# Shaping a minibinder against an Aquimarina stress-response A/B barrel domain-containing protein

Target sequence: MIKGKLIHTVFFWLNNPDNDKERKTFEQGVSRLLNECEHITSSHLGTPAKTTKRPVIDTSYTYCIVVTFESIKEHDLYQEDPIHLKFIEENKNLWKKVQIYDSSSL

Starting minibinder, 80 residues: QQMTPEEQQEAREMYENMSPEEKAEIRRIYMAYIGFLEELRRRAGGLSREERRRLARKALAALVGGNTKAAIYMRWIQSQ

Computed backbone of the complex, before any changes:
């Protein structure tokens, strides 16, 4: 079972996904965010996995970030945290698209 | 979510086309807002979450004033 009752899944498409310096900058920014925010239950930073290709699998994104929270309260505290806003402001020029899916555990 | 993908792209293009002076003004607003949020967190024991949100919204509105580009920029950052 995944720890946390609210799962915040974020996909990023970078402007220059083959640029190693920009990838390192992004990864460092995300790692800092995930390590410094107190309200996170668990987290994951990953790239498209090399599973067998299927039409229903979208591998176009550069990074997948999953952050879990005990409740909407903790999610809102994370979203309002100046650490989170600083991450966005400092790194927003690295990506061209963000897609977010928030789900609650049954 | 406050911004569609199209709105996000428009905000990015707006920002990229700003003069250095416009970007500096938006930076000042951003830094003032961050400082305010950090102060609110230091005083969190006396305020509820809803009260902190209300104060943050009022502070941002005051900092932005009539600067439409700053308003779009801050909305864009907050939508991420």
């Amino acid at each position: 079972m995944i720890k946390g009752k609210l799962i915040h899944t974020v996909f990023f498409w970078l402007n220059n996904p083959d640029n190693d310096k920009e990838r390192k900058t992004f990864e460092q920014g995300v790692s800092r965010l995930l390590n410094e925010c107190e309200h996170i239950t668990s987290s994951h930073l990953g790239t498209p996995a090399k599973t067998t290709k299927r039409p229903v699998i979208d591998t176009s994104y550069t990074y997948c970030i999953v952050v879990t929270f005990e409740s909407i309260k903790e999610h809102d505290l994370y979203q309002e945290d100046p650490i989170h806003l600083k991450f966005i402001e400092e790194n927003k020029n690295l990506w061209k698209k963000v897609q977010i899916y928030d789900s609650s555990s049954l | 979510q406050q911004m569609t993908p199209e709105e996000q792209q428009e905000a990015r293009e707006m920002y990229e086309n700003m003069s250095p002076e416009e970007k500096a003004e938006i930076r000042r607003i951003y830094m003032a807002y961050i400082g305010f949020l950090e102060e609110l967190r230091r005083r969190a024991g006396g305020l509820s979450r809803e009260e902190r949100r209300r104060l943050a919204r009022k502070a941002l509105a005051a900092l932005v004033g009539g600067n439409t580009k700053a308003a779009i920029y801050m909305r864009w950052i907050q939508s991420q």

The site on this A/B barrel protein is mostly helical. Target residues P82, L85 and I88 offer nonpolar surface, with W95 and V98 nearby. Around them lie the acidic D76, E80, D81 and E89 and the basic K86 and K92.

All structures and outcomes here are computed, not measured. Mutations are always in the binder, and each mutant is compared with the baseline, the best design so far.

## The helical face and its margins

What does Q80F do at the binder's C-terminus?

Prediction: Modelled binding is about the same, and Q80 stays. Phenylalanine keeps the contact with target I88 and reaches V98, but gives up glutamine's hydrogen bond to W95. The gain and loss may cancel.

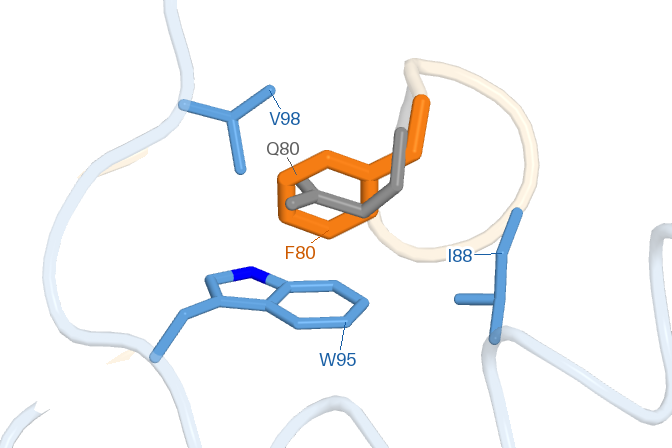
Q80F is shown with the old side chain in gray, the new one in orange, and target I88, W95 and V98 in blue. Dashes in these pictures mark polar contacts in a single prediction; the description keeps to bonds found in a majority of the models.

How does Y30F, in binder helix 2, fare?

Prediction: It is predicted to improve binding and joins the baseline. Both rings lie against target L85 and E89, and phenylalanine also meets K86. Tyrosine's hydroxyl may be awkward to accommodate there.

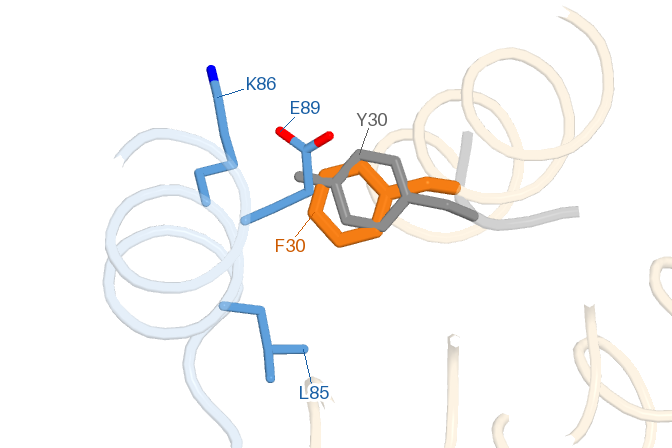
Y30F is shown beside target L85, K86 and E89.

What follows from R49K in helix 3?

Prediction: Predicted affinity holds steady, so R49 remains. Arginine rests on target L77, whereas lysine touches K73 and forms a salt bridge with D76. Elsewhere, binder R41 loses its hydrogen bond to target H39, which may offset the new pairing.

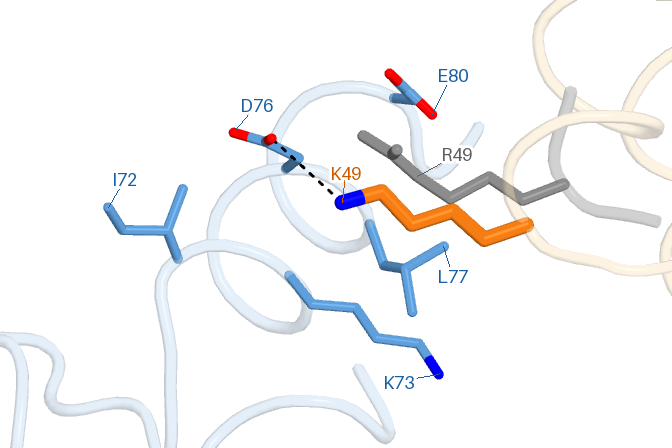
R49K appears with target K73, D76 and L77.

What happens with L37E in helix 2?

Prediction: This mutant is a poorer predicted binder and is dropped. Leucine covers target P82, but with glutamate the model cannot place the binder reliably. A negative charge probably suits neither the nonpolar proline ring nor the acidic residues nearby.

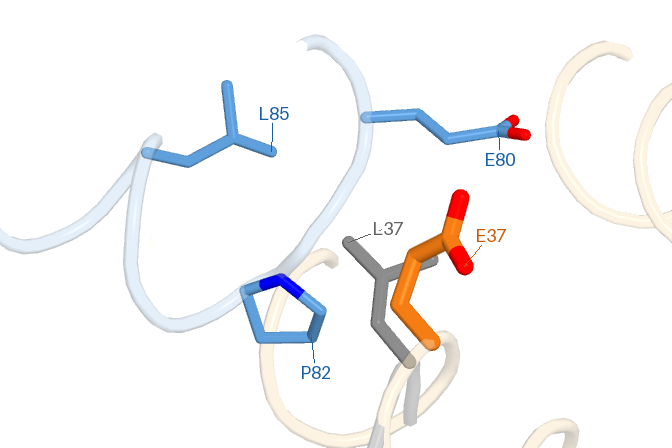
L37E is shown near target E80, P82 and L85.

And E38I, one position along?

Prediction: Predicted affinity falls, and the binder keeps E38. Either side chain touches target P82, but binder I34 loses contact with target K86. Isoleucine also cannot offer the salt bridge to K86 seen in the starting design, although this baseline's model lacks that bridge too, so the explanation is tentative.

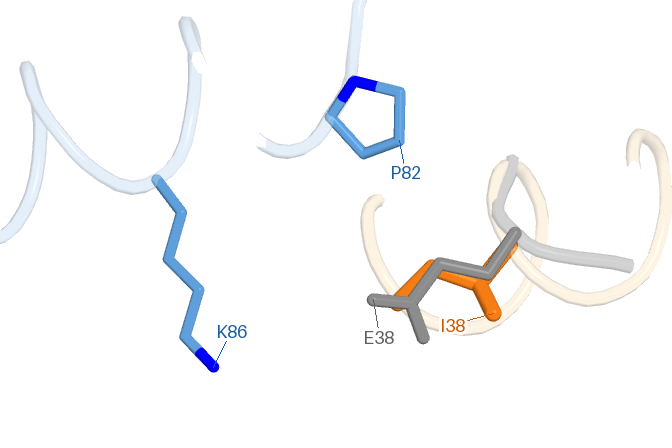
E38I appears beside target P82 and K86.

What is the effect of Q78M in helix 4?

Prediction: Expected binding hardly changes, and Q78 stays. Both side chains only graze target L85, suggesting a peripheral position. Binder R41 loses its hydrogen bond to target H39 without evident cost.

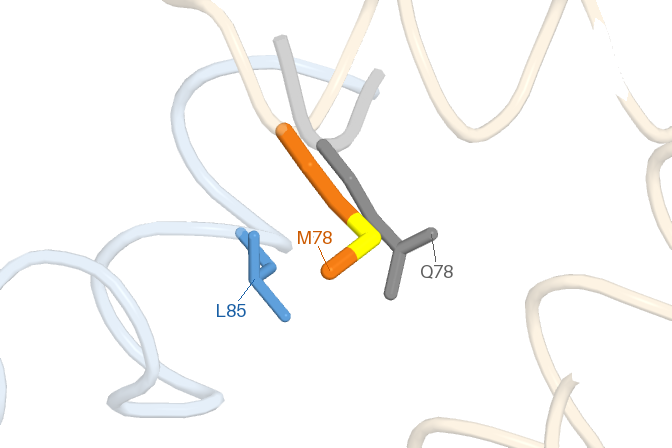
Q78M is shown with target L85.

## Helix 2 across target L85 and E89

How does the interface respond to F30A?

Prediction: The mutant is about as likely to bind, by the model, and F30 is retained. Alanine leaves target L85 and K86 and only brushes E89, while binder I34 and R41 lose packing against target P82 and D81, respectively. The contacts do not explain this tolerance. It hints that Y30F helps more by removing the hydroxyl than by improving ring packing.

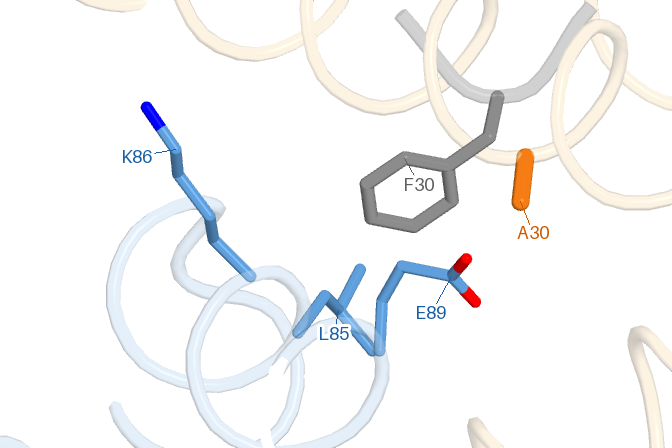
F30A appears against target L85, K86 and E89.

What about F30V+I34L, a helical turn apart?

Prediction: The pair is predicted to impair binding and is set aside. V30 keeps target E89 but loses L85 and K86, while L34 keeps P82 and L85 but loses K86. Since alanine is tolerated at binder position 30, the altered branching at 34 is a plausible cause, but neither mutation is tested alone.

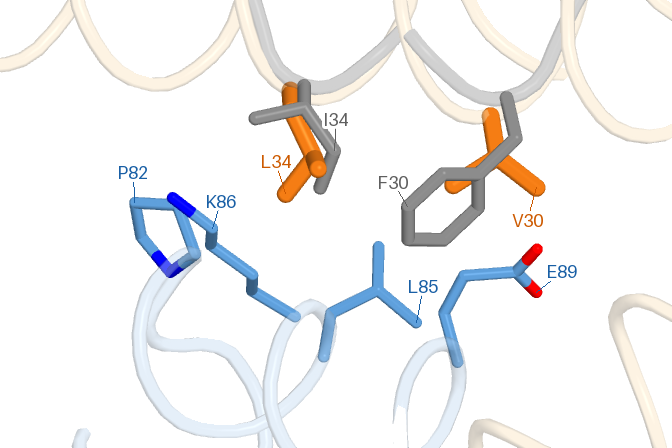
F30V+I34L is shown with target P82, L85, K86 and E89.

## The patch around target I88, K92 and W95

What does I77W do in binder helix 4?

Prediction: Predicted affinity falls sharply, and the mutation is discarded. Isoleucine fits against target I88 and K92, whereas the tryptophan mutant has no dependable bound arrangement. The indole is probably too bulky for this space.

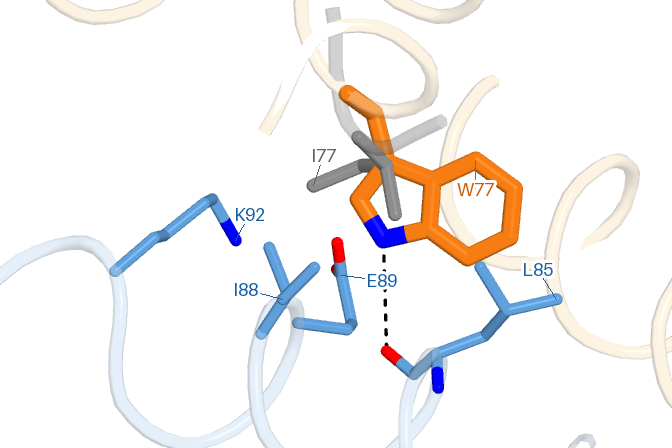
I77W appears among target L85, I88, E89 and K92.

What does I77L do at the same position?

Prediction: It gives a better predicted binder and is carried forward. Leucine keeps target I88 and exchanges K92 for E89, while binder W76 gains contact with I88. As leucine and isoleucine are the same size, shape or leucine's greater helix preference may account for the gain.

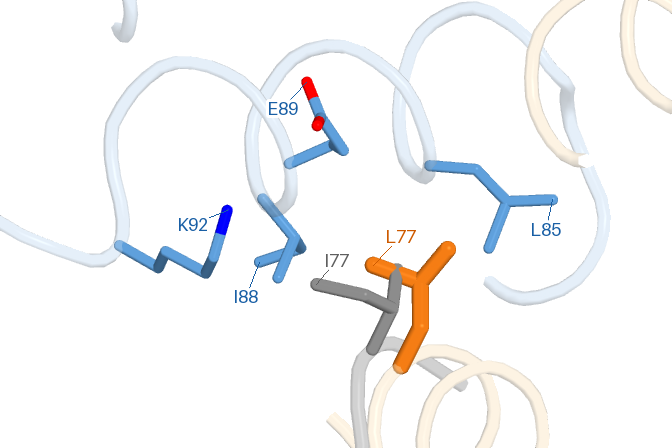
I77L is shown among target L85, I88, E89 and K92.

How does R12Q, in helix 1, compare?

Prediction: The mutant is less likely to bind, by the model, so R12 stays. Arginine donates hydrogen bonds to the backbone of target K92 and W95. Glutamine makes no lasting contact, probably because it is too short to span the gap.

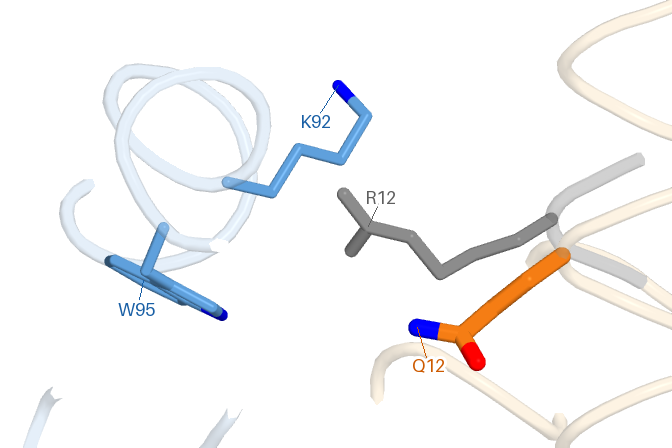
R12Q appears with target K92 and W95.

What does Q80F do on a baseline carrying Y30F+I77L?

Prediction: Here predicted affinity rises, and F80 is adopted. In this baseline, glutamine touches target I88 but has no hydrogen bond to W95 to forfeit. Phenylalanine spreads across I88, W95 and V98, so the new packing may now be a net gain. Nearby, binder L77 picks up target K92 as binder W76 releases I88. A mutation's effect can depend on its background.

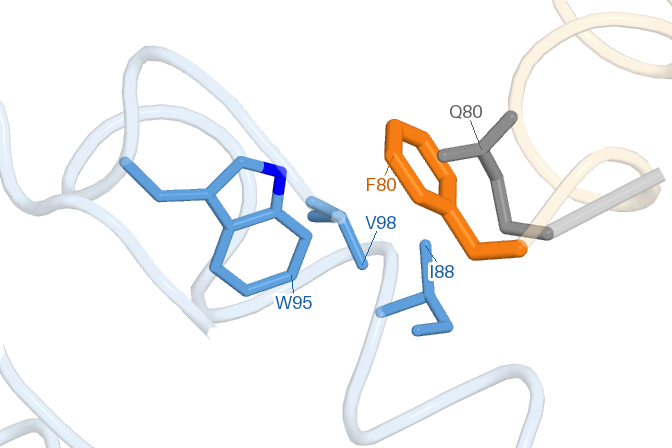
Q80F is shown against target I88, W95 and V98.

## The charged rim and neighbouring core

What comes of R41K in helix 2?

Prediction: This mutant is more likely to bind, by the model, and becomes the baseline. Lysine preserves the salt bridge to target D81 and the contact with P82, but sheds arginine's hydrogen bonds to target H39 and the backbone of target L77. The contacts alone do not explain the gain; perhaps the slimmer side chain fits more easily.

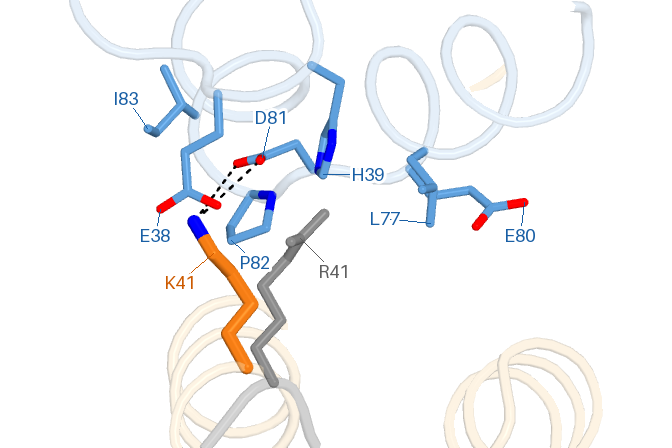
R41K appears with target H39, L77, D81 and P82.

How does Q78M fare on this baseline?

Prediction: Computed binding is essentially unchanged, and Q78 remains. Methionine skims target Q79 and L85, apparently adding little to glutamine's glancing contact with L85.

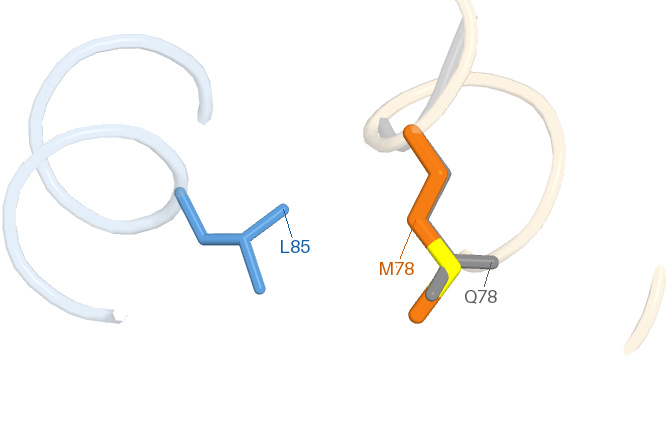
Q78M is shown beside target L85.

What is the result of E38K+K41R in binder helix 2?

Prediction: The combination is predicted to impair binding and is not kept. Both positions still touch target P82, and R41 still pairs with D81. However, K38 replaces a salt bridge to target K86 with a close positive charge. Repulsion plausibly contributes, but K41R also undoes a favorable mutation, so E38K's share is unknown.

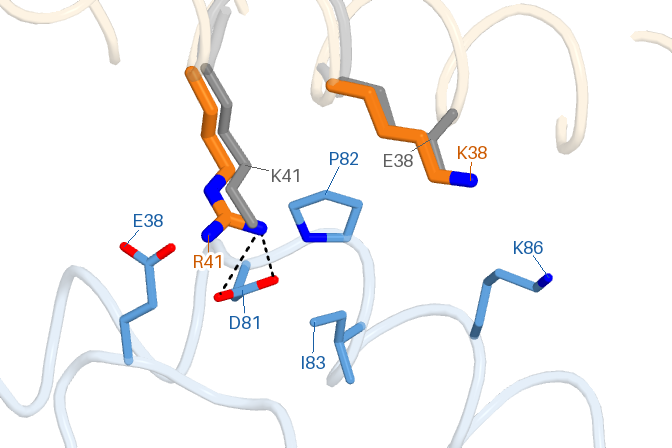
E38K+K41R appears near target D81, P82 and K86.

What happens with F30Y+L77P, in binder helices 2 and 4?

Prediction: The mutant is a far poorer predicted binder, and the baseline stands. Beforehand, F30 meets target L85, K86 and E89, and binder L77 meets I88, E89 and K92. Afterwards, the binder's placement is uncertain. Proline is the likelier culprit, since it disrupts helices and the starting design docks with Y30, but its effect is not isolated.

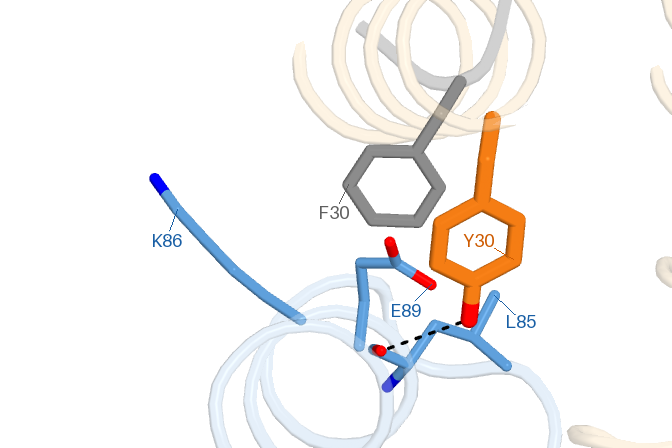
F30Y is shown with target L85, K86 and E89.

What do R49M+R57A do together in helix 3?

Prediction: They are predicted to improve binding, and both are kept. Methionine gives up arginine's contacts with target K73 and lies against target D76 and L77, while binder F80 gains a backbone hydrogen bond to target Q79. Position 57 has no persistent target contact before or after. Better packing or less positive charge near K73 could help, but the credit cannot be assigned to either mutation.

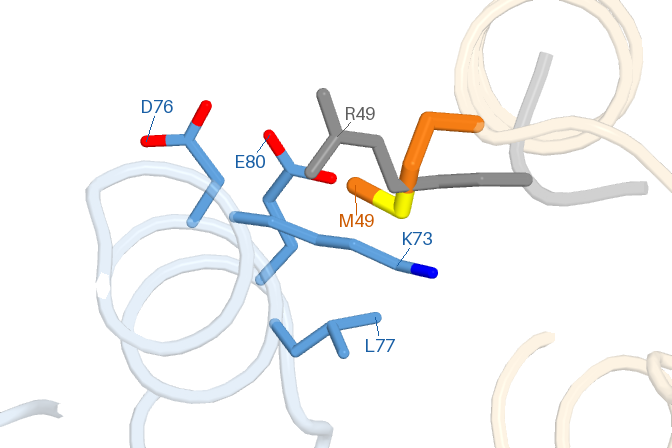
R49M appears beside target K73, D76, L77 and E80.

## The whole interface

The best design carries Y30F+R41K+R49M+R57A+I77L+Q80F. It is a far better predicted binder than the start, with a confidently modelled interface.

Final sequence: QQMTPEEQQEAREMYENMSPEEKAEIRRIFMAYIGFLEELKRRAGGLSMEERRRLAAKALAALVGGNTKAAIYMRWLQSF

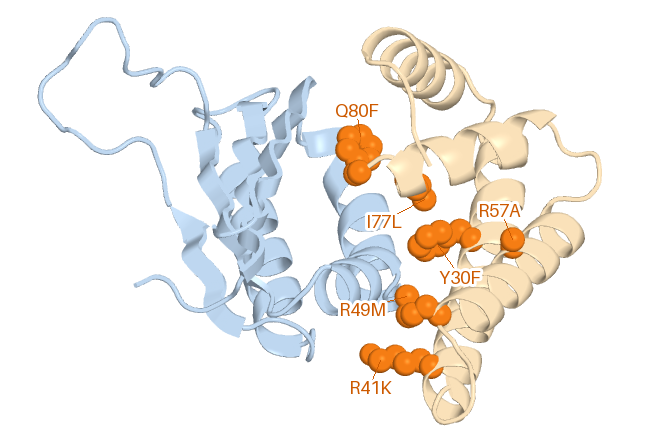
The final complex is shown with the target in pale blue, the binder in pale orange, and side chains that differ from the start as orange spheres.

The predictions favor a nonpolar centre of well-fitted side chains. Binder I34 and L37 cover target P82, leucine at binder position 77 meets target I88, and, in that setting, phenylalanine at 80 extends to target W95 and V98. Binder position 30 accepts phenylalanine or alanine, with tyrosine less favored.

Around this centre, they favor a long arginine at binder position 12 to reach the target backbone, glutamate at 38 facing target K86, and lysine at 41 facing target D81. Methionine at 49 and alanine at 57 are supported only as a pair. Salt bridges from binder R27 to target E89 and from binder R53 to target D76 and E80 appear in both the starting and final models, but their importance is untested.

The predictions argue against glutamate at binder position 37, glutamine at 12, removing the acid at 38, and tryptophan or, probably, proline at 77.